Designing an antibody Fv against a DUF1653 domain-containing protein

This site poses a mixed chemical problem. Its strands and loops set aromatic side chains among lysines, arginines and acids, so a binder has to cover rings while finding partners for the polar groups it buries. All the structures and changes in binding described here come from computation, not experiment.

Target sequence: MEEIQLGIYRHYKGKEYEVLGVAHHSETLEELVVYRALYKSDDFGENALWVRPLTMFNESVQVEGKAVPRFQFISKR

Starting Fv: VH: EVKLLESGGGLVQPGGSLKLSCAASGFTVEDSVMNWVRQAPGKGLEWIGEIHPGGGKPNYTPSLKDKFIISRDNAKNTLYLQMIKVRSEDTALYYCVRTLDEQIDGLSWGQGTLVTVSA VL: QAVVTQESALTTSPGETVTLTCRSSTGAVTASNGANWVQEKPDHLFTGLIGGTSYRLPGVPARFSGSLIGDKAALTITGAQTEDEAIYFCALLYSVHLVFGGGTKLTVL

Predicted starting complex, target first:
């Protein structure tokens, strides 16, 4: 079940990412969001690929008592 | 080479104010999550707060919110901690700390600068 | 108001494997807590070791590893060395705030 808009997202700490799609773990079927960093990391290089469980990608965090998305949708590609 | 150098510590009277600096090199402060952490004598570490890339309000430990102001000067590649109406409990080493990557965190530490609050 | 608890002191010997733990007052430690481990040596010299539960930071010796064991975060030193005598702090992320443990003093005799 794909419940995610593809495109550009901003992490609550400020960096941006491109969501490329949702993958399934081949053995557990867990849904994993595939996303690419839109910055260069000293440790992981330029435009590193990441995966994160769909539920965790979509969750909110509390910033100064206010719920904000962990990853905020910004725009389509 | 990444370097973090704190300065501006020293002796301050209760009720006074003090502004600490952290000169950074080897990376861009504007593009990094930057933190302040303190250690009082004989105590453990206390996270004060962080400032995020691209601006926005700093995020503080709630009990410390009104005691400190985190800011930066991007042109000087420098992080600041403004201390407000200091009390004796604020005596501590103050550390500038860089978060290496927002996906995994990882902390890179400066040397610390000592603030002593004494009458 | 979460409390992060560590052993106050542990003793090991050169060549031994030792595991330090990090417990949360709010429940089991998970990957969302992004456990960080930091080493303090004299004179107040802090070095990051681990981020994101298990990511060994650049330049950190391979004998250091991070993991989740049961409901705790853990730092394991496989083949401890005399220079590993230090105070080790863990930090856990609660939503967006870091909370440090009280630190574990590791003695290597």
């Amino acid at each position: 079940m794909e419940e995610i808009q593809l495109g550009i997202y901003r992490h609550y700490k400020g960096k941006e990412y491109e969501v490329l799609g949702v993958a399934h773990h081949s053995e557990t079927l867990e849904e994993l969001v595939v996303y690419r960093a839109l910055y260069k990391s000293d440790d992981f290089g330029e435009n590193a690929l990441w995966v994160r469980p769909l539920t965790m990608f979509n969750e909110s965090v509390q910033v100064e008592g206010k719920a904000v998305p962990r990853f905020q949708f910004i725009s389509k590609r | 080479e990444v370097k973090l150098l704190e300065s501006g510590g020293g002796l301050v009277q209760p009720g006074g104010s003090l502004k600490l600096s952290c000169a950074a090199s080897g990376f861009t402060v504007e593009d990094s999550v930057m933190n302040w952490v303190r250690q009082a004598p004989g105590k453990g570490l206390e996270w004060i707060g962080e400032i995020h890339p691209g601006g926005g309000k700093p995020n503080y430990t709630p009990s410390l919110k009104d005691k400190f102001i985190i800011s930066r000067d991007n042109a000087k590649n420098t992080l600041y901690l403004q201390m407000i109406k200091v009390r004796s409990e604020d005596t501590a080493l103050y550390y500038c700390v860089r978060t290496l990557d927002e996906q995994i965190d990882g902390l890179s530490w400066g040397q610390g600068t000592l603030v002593t609050v004494s009458a | 108001q979460a409390v992060v608890t560590q052993e106050s002191a542990l003793t090991t010997s050169p060549g031994e494997t030792v595991t330090l733990t990090c417990r949360s007052s709010t429940g089991a430690v998970t990957a969302s807590n992004g456990a960080n481990w930091v080493q303090e040596k004299p004179d107040h010299l802090f070095t990051g070791l681990i981020g994101g539960t298990s990511y060994r930071l650049p330049g950190v010796p391979a004998r250091f590893s991070g993991s989740l064991i049961g409901d705790k975060a853990a730092l394991t030193i496989t083949g401890a060395q005399t220079e590993d005598e230090a105070i080790y702090f863990c930090a856990l992320l609660y939503s967006v705030h870091l909370v440090f443990g009280g630190g574990t003093k590791l003695t290597v005799l």

Binder residues carry HC (heavy chain, VH) or LC (light chain, VL), and residues without a prefix are the target's. Numbering is sequential along each chain. Each mutant is built on the running best and compared with it, beginning with the starting Fv.

1. Q: Is the LC L93E mutant predicted to bind worse than the running best? A: No, it is predicted to be equivalent. In CDR-L3, leucine only grazes Y12, whereas glutamate hydrogen-bonds to it and forms a salt bridge with K13. Hydrogen bonds from HC H52 and HC E102 to the target backbone disappear, perhaps cancelling the gain. The starting Fv stays.

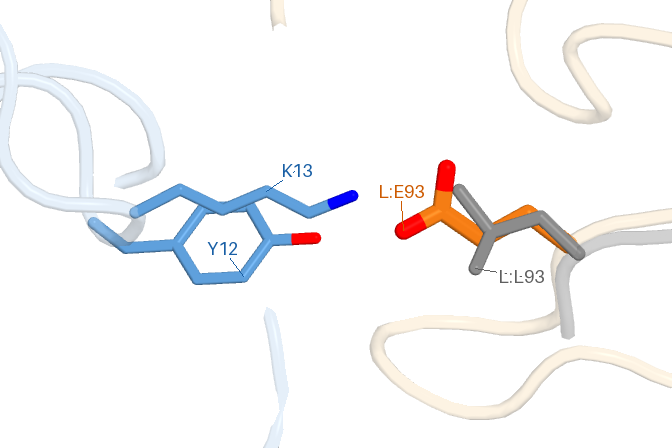
LC L93E beside Y12 and K13, with the old side chain gray, the new one orange and target residues blue. Each close-up shows one of several predicted models, with close polar atoms joined by dashes; only those that persist from model to model count as bonds in the text.

2. Q: Is HC Q103G with LC S95F likely to harm binding? A: Yes, likely very harmful. HC Q103, in CDR-H3, hydrogen-bonds to Y17, Y35 and R52 and rests against W50, while LC S95, in CDR-L3, hydrogen-bonds to the Q62 backbone. The mutant cannot be placed reliably on the target, and neither substitution can be blamed alone. Both are dropped.

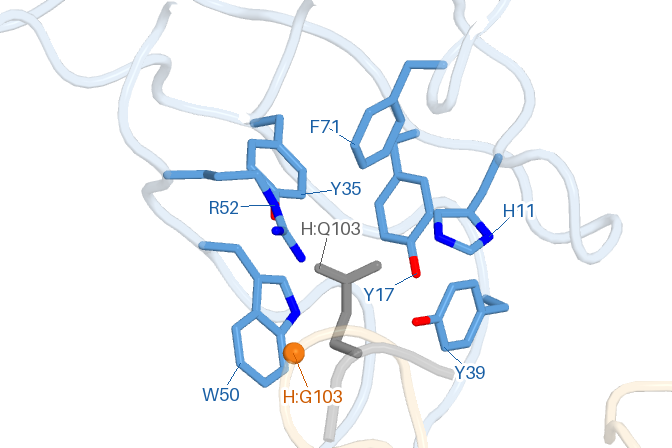
HC Q103G among Y17, Y35, W50 and R52.

3. Q: Does LC A31M improve or worsen predicted binding? A: Neither; it looks neutral. Neither alanine nor the longer methionine makes lasting contact with the target from this CDR-L1 position, so alanine stays.

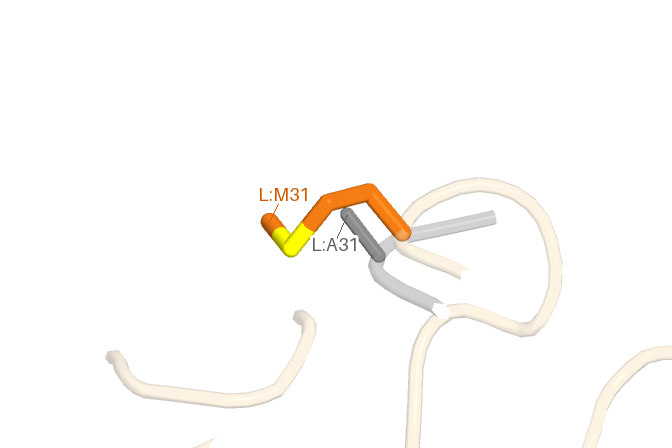
LC A31M, with no target residue near enough to draw.

4. Q: Is HC R98K with HC Q103F expected to give the target a stronger partner? A: No, a much weaker one is predicted. Both lie in CDR-H3. Lysine keeps the charge but loses arginine's salt bridge with D42. Phenylalanine leans on W50 and R52 but cannot make glutamine's hydrogen bonds. Either loss could matter, and the pair is discarded.

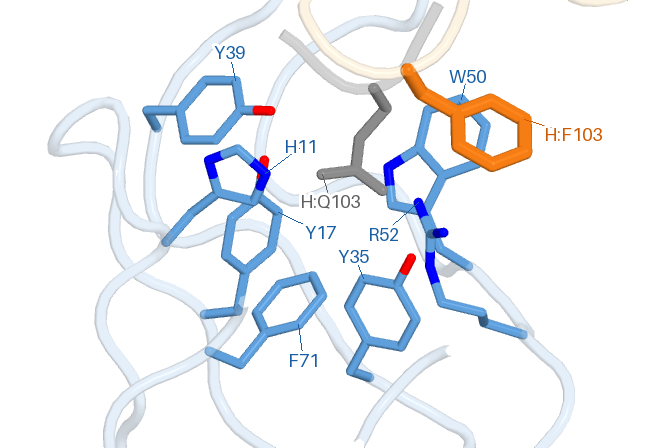
HC Q103F among Y17, Y35, W50 and R52.

5. Q: Will HC S32Y let the binder engage the target more strongly? A: Yes, more strongly in the prediction. Serine in CDR-H1 has no stable contact, while tyrosine hydrogen-bonds to D42, and HC L100 now rests against D43. The longer reach to this acidic loop seems to outweigh losses elsewhere, including the salt bridge from HC D105 to K13. This becomes the running best.

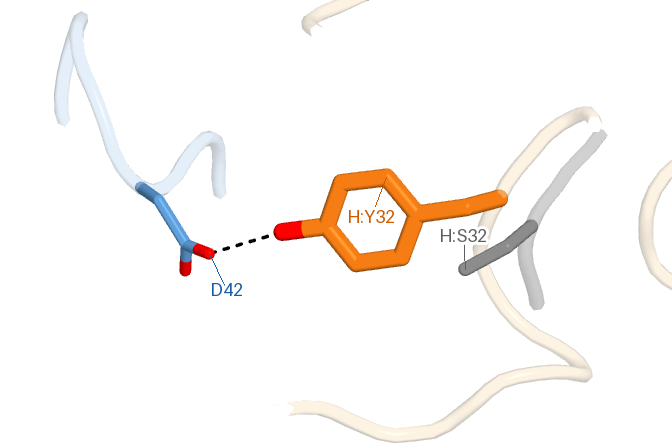
HC S32Y beside D42.

6. Q: What would you expect LC Y55R to do to binding? A: It is predicted to weaken it greatly. The CDR-L2 tyrosine lies against F44, whereas arginine finds no lasting partner, despite the acids in that loop. Aromatic packing appears more useful here than positive charge, and tyrosine stays.

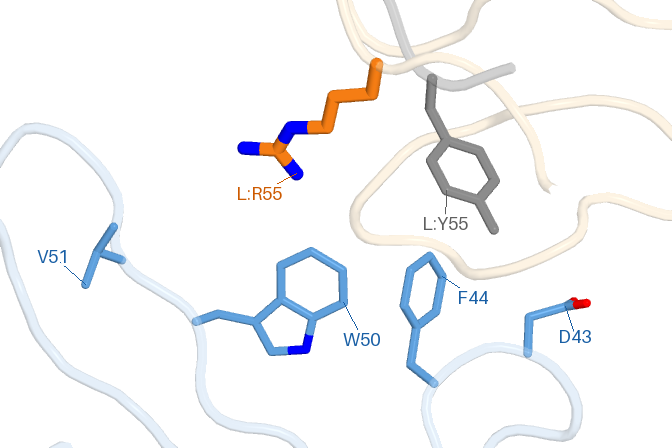
LC Y55R near D43, F44 and W50.

7. Q: Is the HC H52L mutant predicted to bind worse than the running best? A: No, about equally well. Histidine and leucine both lie against K13 from CDR-H2, suggesting that a nonpolar side chain can do the same job along the lysine's hydrocarbon stem. Histidine is retained.

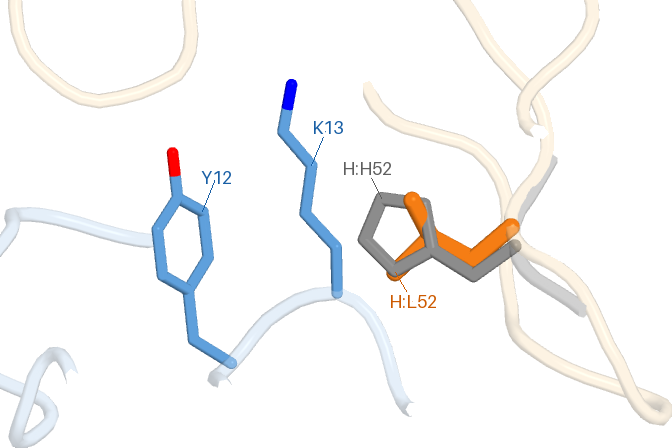
HC H52L beside Y12 and K13.

8. Q: Is HC L100H likely to harm binding? A: No, likely neutral. Histidine keeps leucine's contact with D43 from CDR-H3 and adds a hydrogen bond to it. That bond may merely replace one to water, though the contacts do not settle why nothing is gained. Leucine stays.

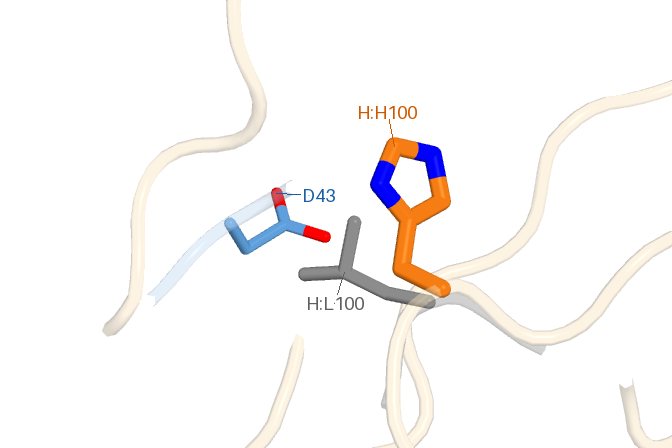
HC L100H beside D43.

9. Q: Does HC D101H with HC Q103E improve or worsen predicted binding? A: It worsens it. In CDR-H3, histidine keeps aspartate's contacts with Y39 and F44 but loses the hydrogen bond to S41. Glutamate forms a salt bridge with R52 and still bonds to Y35, but lets go of Y17. HC R98 also loses its salt bridge with D42. The two effects cannot be separated, and neither substitution is kept.

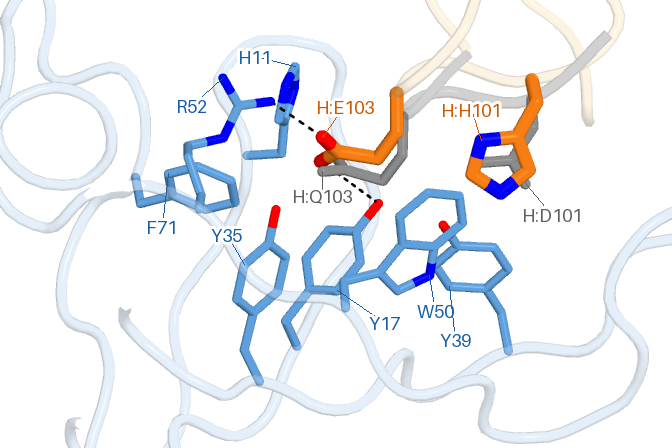
HC Q103E and HC D101H, with Y17, Y35, Y39, W50 and R52.

10. Q: Is HC Q103Y expected to give the target a stronger partner? A: No, a far weaker one is predicted. Glutamine's hydrogen bonds to Y17, Y35 and R52 vanish, the binder shifts, and tyrosine ends up against R52 and M56. This lone substitution suggests that the pocket suits a slim amide, which both donates and accepts hydrogen bonds, better than a bulky ring. Glutamine stays.

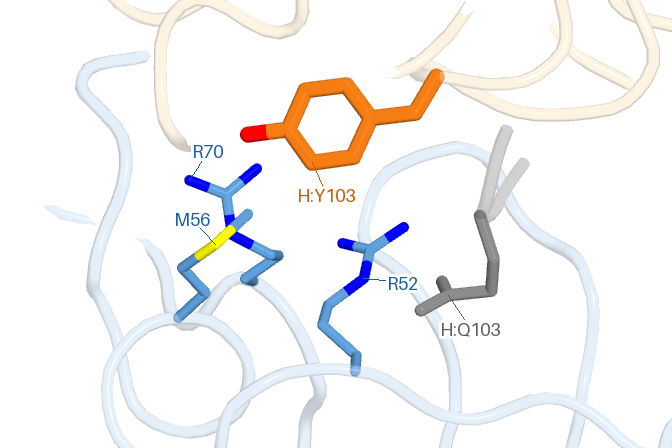
HC Q103Y near R52, M56 and R70, with the old binder laid onto the new pose.

11. Q: Will HC E102F let the binder engage the target more strongly? A: No, less strongly in the prediction. This CDR-H3 glutamate hydrogen-bonds to H11, Y17 and the backbone of G14 and K15. Phenylalanine touches K13, K15 and Y39 but makes none of those bonds, and it removes a negative charge that probably suits the two lysines. It is not kept.

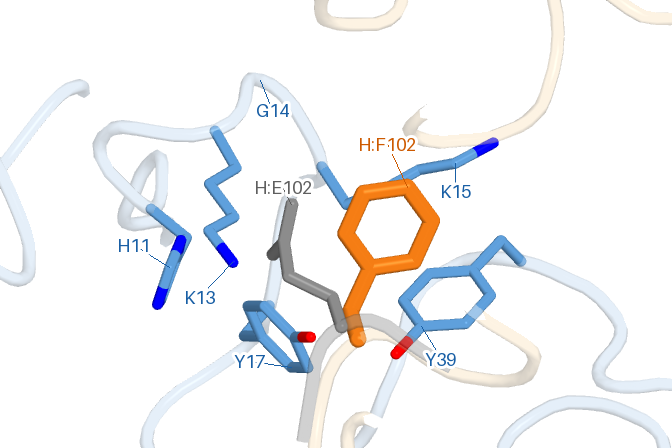
HC E102F among H11, K13, G14, K15, Y17 and Y39.

12. Q: What would you expect LC G34Y with LC S95D to do to binding? A: The pair is predicted to strengthen it. Where glycine in CDR-L1 offers no contact, tyrosine hydrogen-bonds to R52 and covers M56. Aspartate keeps serine's bond to the Q62 backbone and also nestles against V61 and Q62. Either or both may be responsible, and both enter the running best.

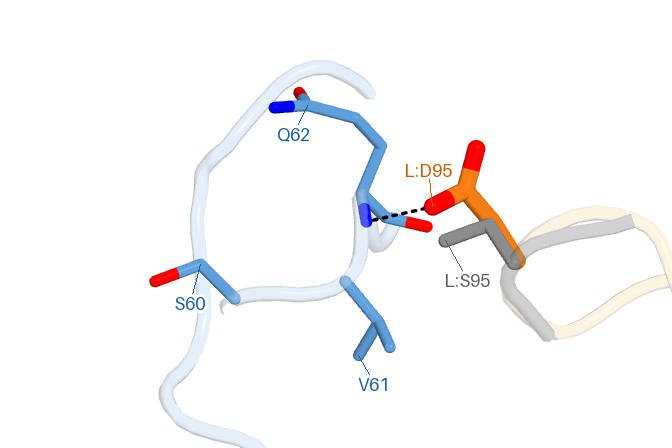
LC S95D beside S60, V61 and Q62.

13. Q: Is the mutant with HC Q103R and LC A31V predicted to bind worse than the running best? A: Yes, much worse. Arginine keeps contact with W50 but loses glutamine's hydrogen bonds and puts a positive charge close to R52. Valine touches M56, as alanine now does. Arginine is the likelier cause, though it is not tested alone. Both are dropped.

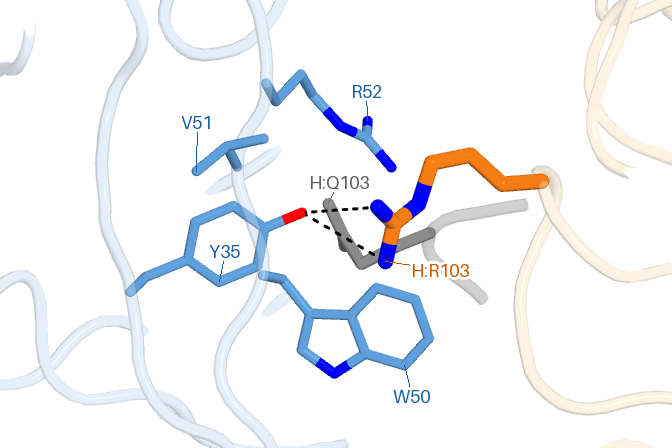
HC Q103R near Y35, W50 and R52, with the old binder laid onto the new pose.

14. Q: Is HC H52W likely to harm binding? A: No, likely beneficial. Histidine rests on K13 only, while tryptophan spans Y12 and K13. Since leucine is neutral here, the broad ring probably matters more than hydrophobicity alone. HC R98 also gains a salt bridge with D43, while HC D101 loses its bond to S41. This becomes the running best.

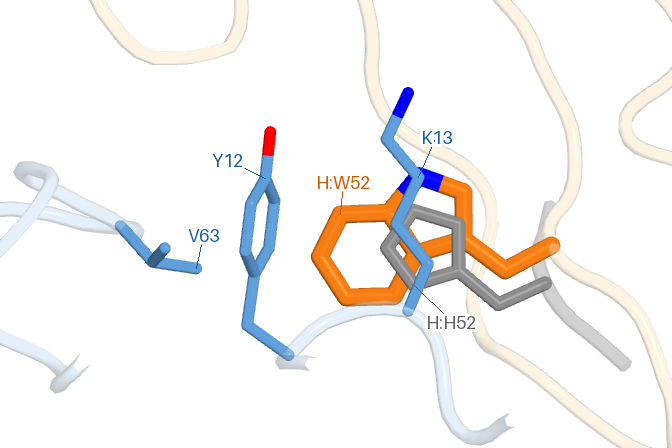
HC H52W beside Y12, K13 and V63.

15. Q: Does HC D101G improve or worsen predicted binding? A: It worsens it greatly. Aspartate hydrogen-bonds to Y39 and lies against F44, and glycine does neither. HC Q103 also loses its packing against Y17, so the added flexibility may unsettle CDR-H3. Aspartate stays.

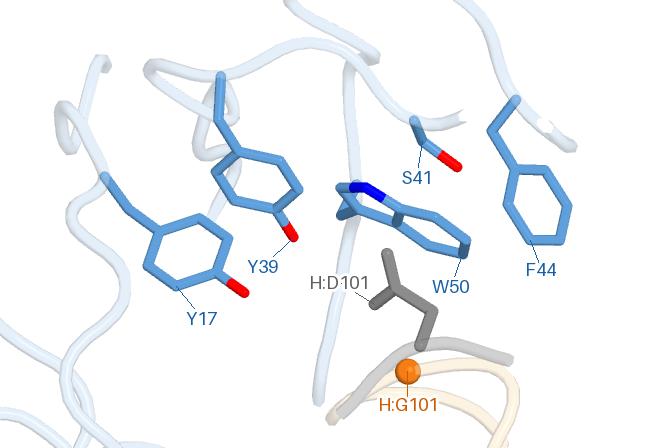
HC D101G among Y17, Y39, S41, F44 and W50.

16. Q: Is HC L100P with LC S32Y expected to give the target a stronger partner? A: No, a much weaker one is predicted. Leucine by now only brushes D43, and proline adds little. In CDR-L1, tyrosine keeps serine's hydrogen bond to E59 and adds contacts with M56 and R70. HC R98 loses its bridge to D43 and LC Y34 its bond to R70, but the contacts hardly explain so large a fall. Proline may distort CDR-H3, or tyrosine may crowd its neighbors. Neither is kept.

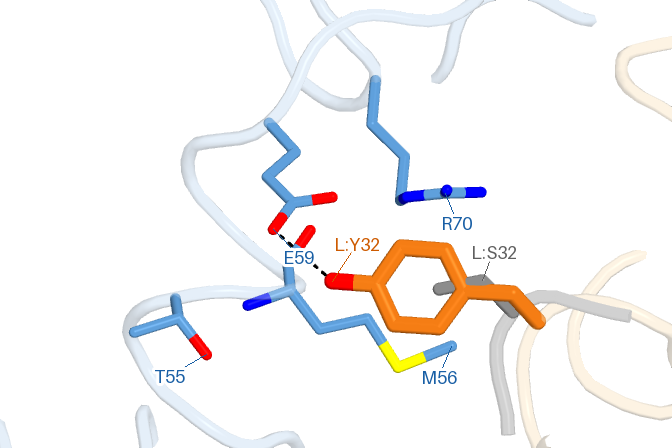
LC S32Y near T55, M56, E59 and R70.

17. Q: Will HC L100T with LC D95Y let the binder engage the target more strongly? A: No, less strongly in the prediction. Threonine, like leucine, scarcely reaches D43. Tyrosine still lies against V61 and Q62 but lacks aspartate's hydrogen bond to the Q62 backbone, and LC Y34 loses its bond to R70. These losses are plausible causes, but neither substitution is isolated. The running best stands.

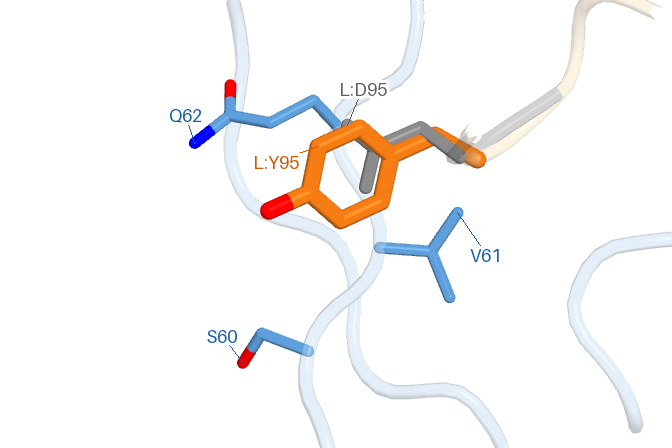
LC D95Y beside S60, V61 and Q62.

The best design overall is mutant 14, carrying HC S32Y, HC H52W, LC G34Y and LC S95D. It is predicted to bind far better than the starting Fv, and its interface is modelled with confidence.

Final Fv: VH: EVKLLESGGGLVQPGGSLKLSCAASGFTVEDYVMNWVRQAPGKGLEWIGEIWPGGGKPNYTPSLKDKFIISRDNAKNTLYLQMIKVRSEDTALYYCVRTLDEQIDGLSWGQGTLVTVSA VL: QAVVTQESALTTSPGETVTLTCRSSTGAVTASNYANWVQEKPDHLFTGLIGGTSYRLPGVPARFSGSLIGDKAALTITGAQTEDEAIYFCALLYDVHLVFGGGTKLTVL

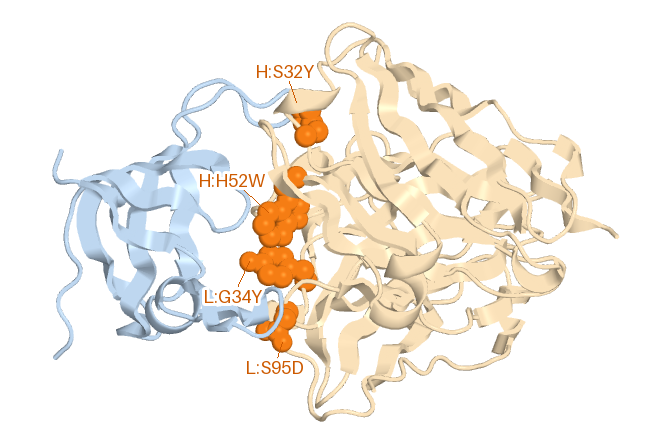
The whole final complex, with the target pale blue, the binder pale orange and side chains that differ from the start as orange spheres.

What does this target want from a binder? The predictions favor a polar CDR-H3 core: the amide of HC Q103 among Y17, Y35, W50 and R52, the acid of HC E102 beside K13 and K15, and HC D101 against Y39 and F44. Around it they favor aromatic side chains, with HC Y32 reaching D42, HC W52 spanning Y12 and K13, and LC Y55 against F44. LC Y34 near R52 and M56 and LC D95 at the Q62 backbone are favored as a pair. The final model also keeps salt bridges from HC R98 to D42 and D43 and from HC E50 to K13.

The predictions argue against a ring at HC 102 or HC 103, glycine at HC 101 and arginine at LC 55. Every mutant that replaces HC Q103 fares worse, although only tyrosine is tested alone, and the evidence against proline at HC 100 or a ring at LC 95 comes only from pairs. Added hydrogen bonds at LC 93 and HC 100 bring no predicted gain, so a new contact is best judged together with what changes around it.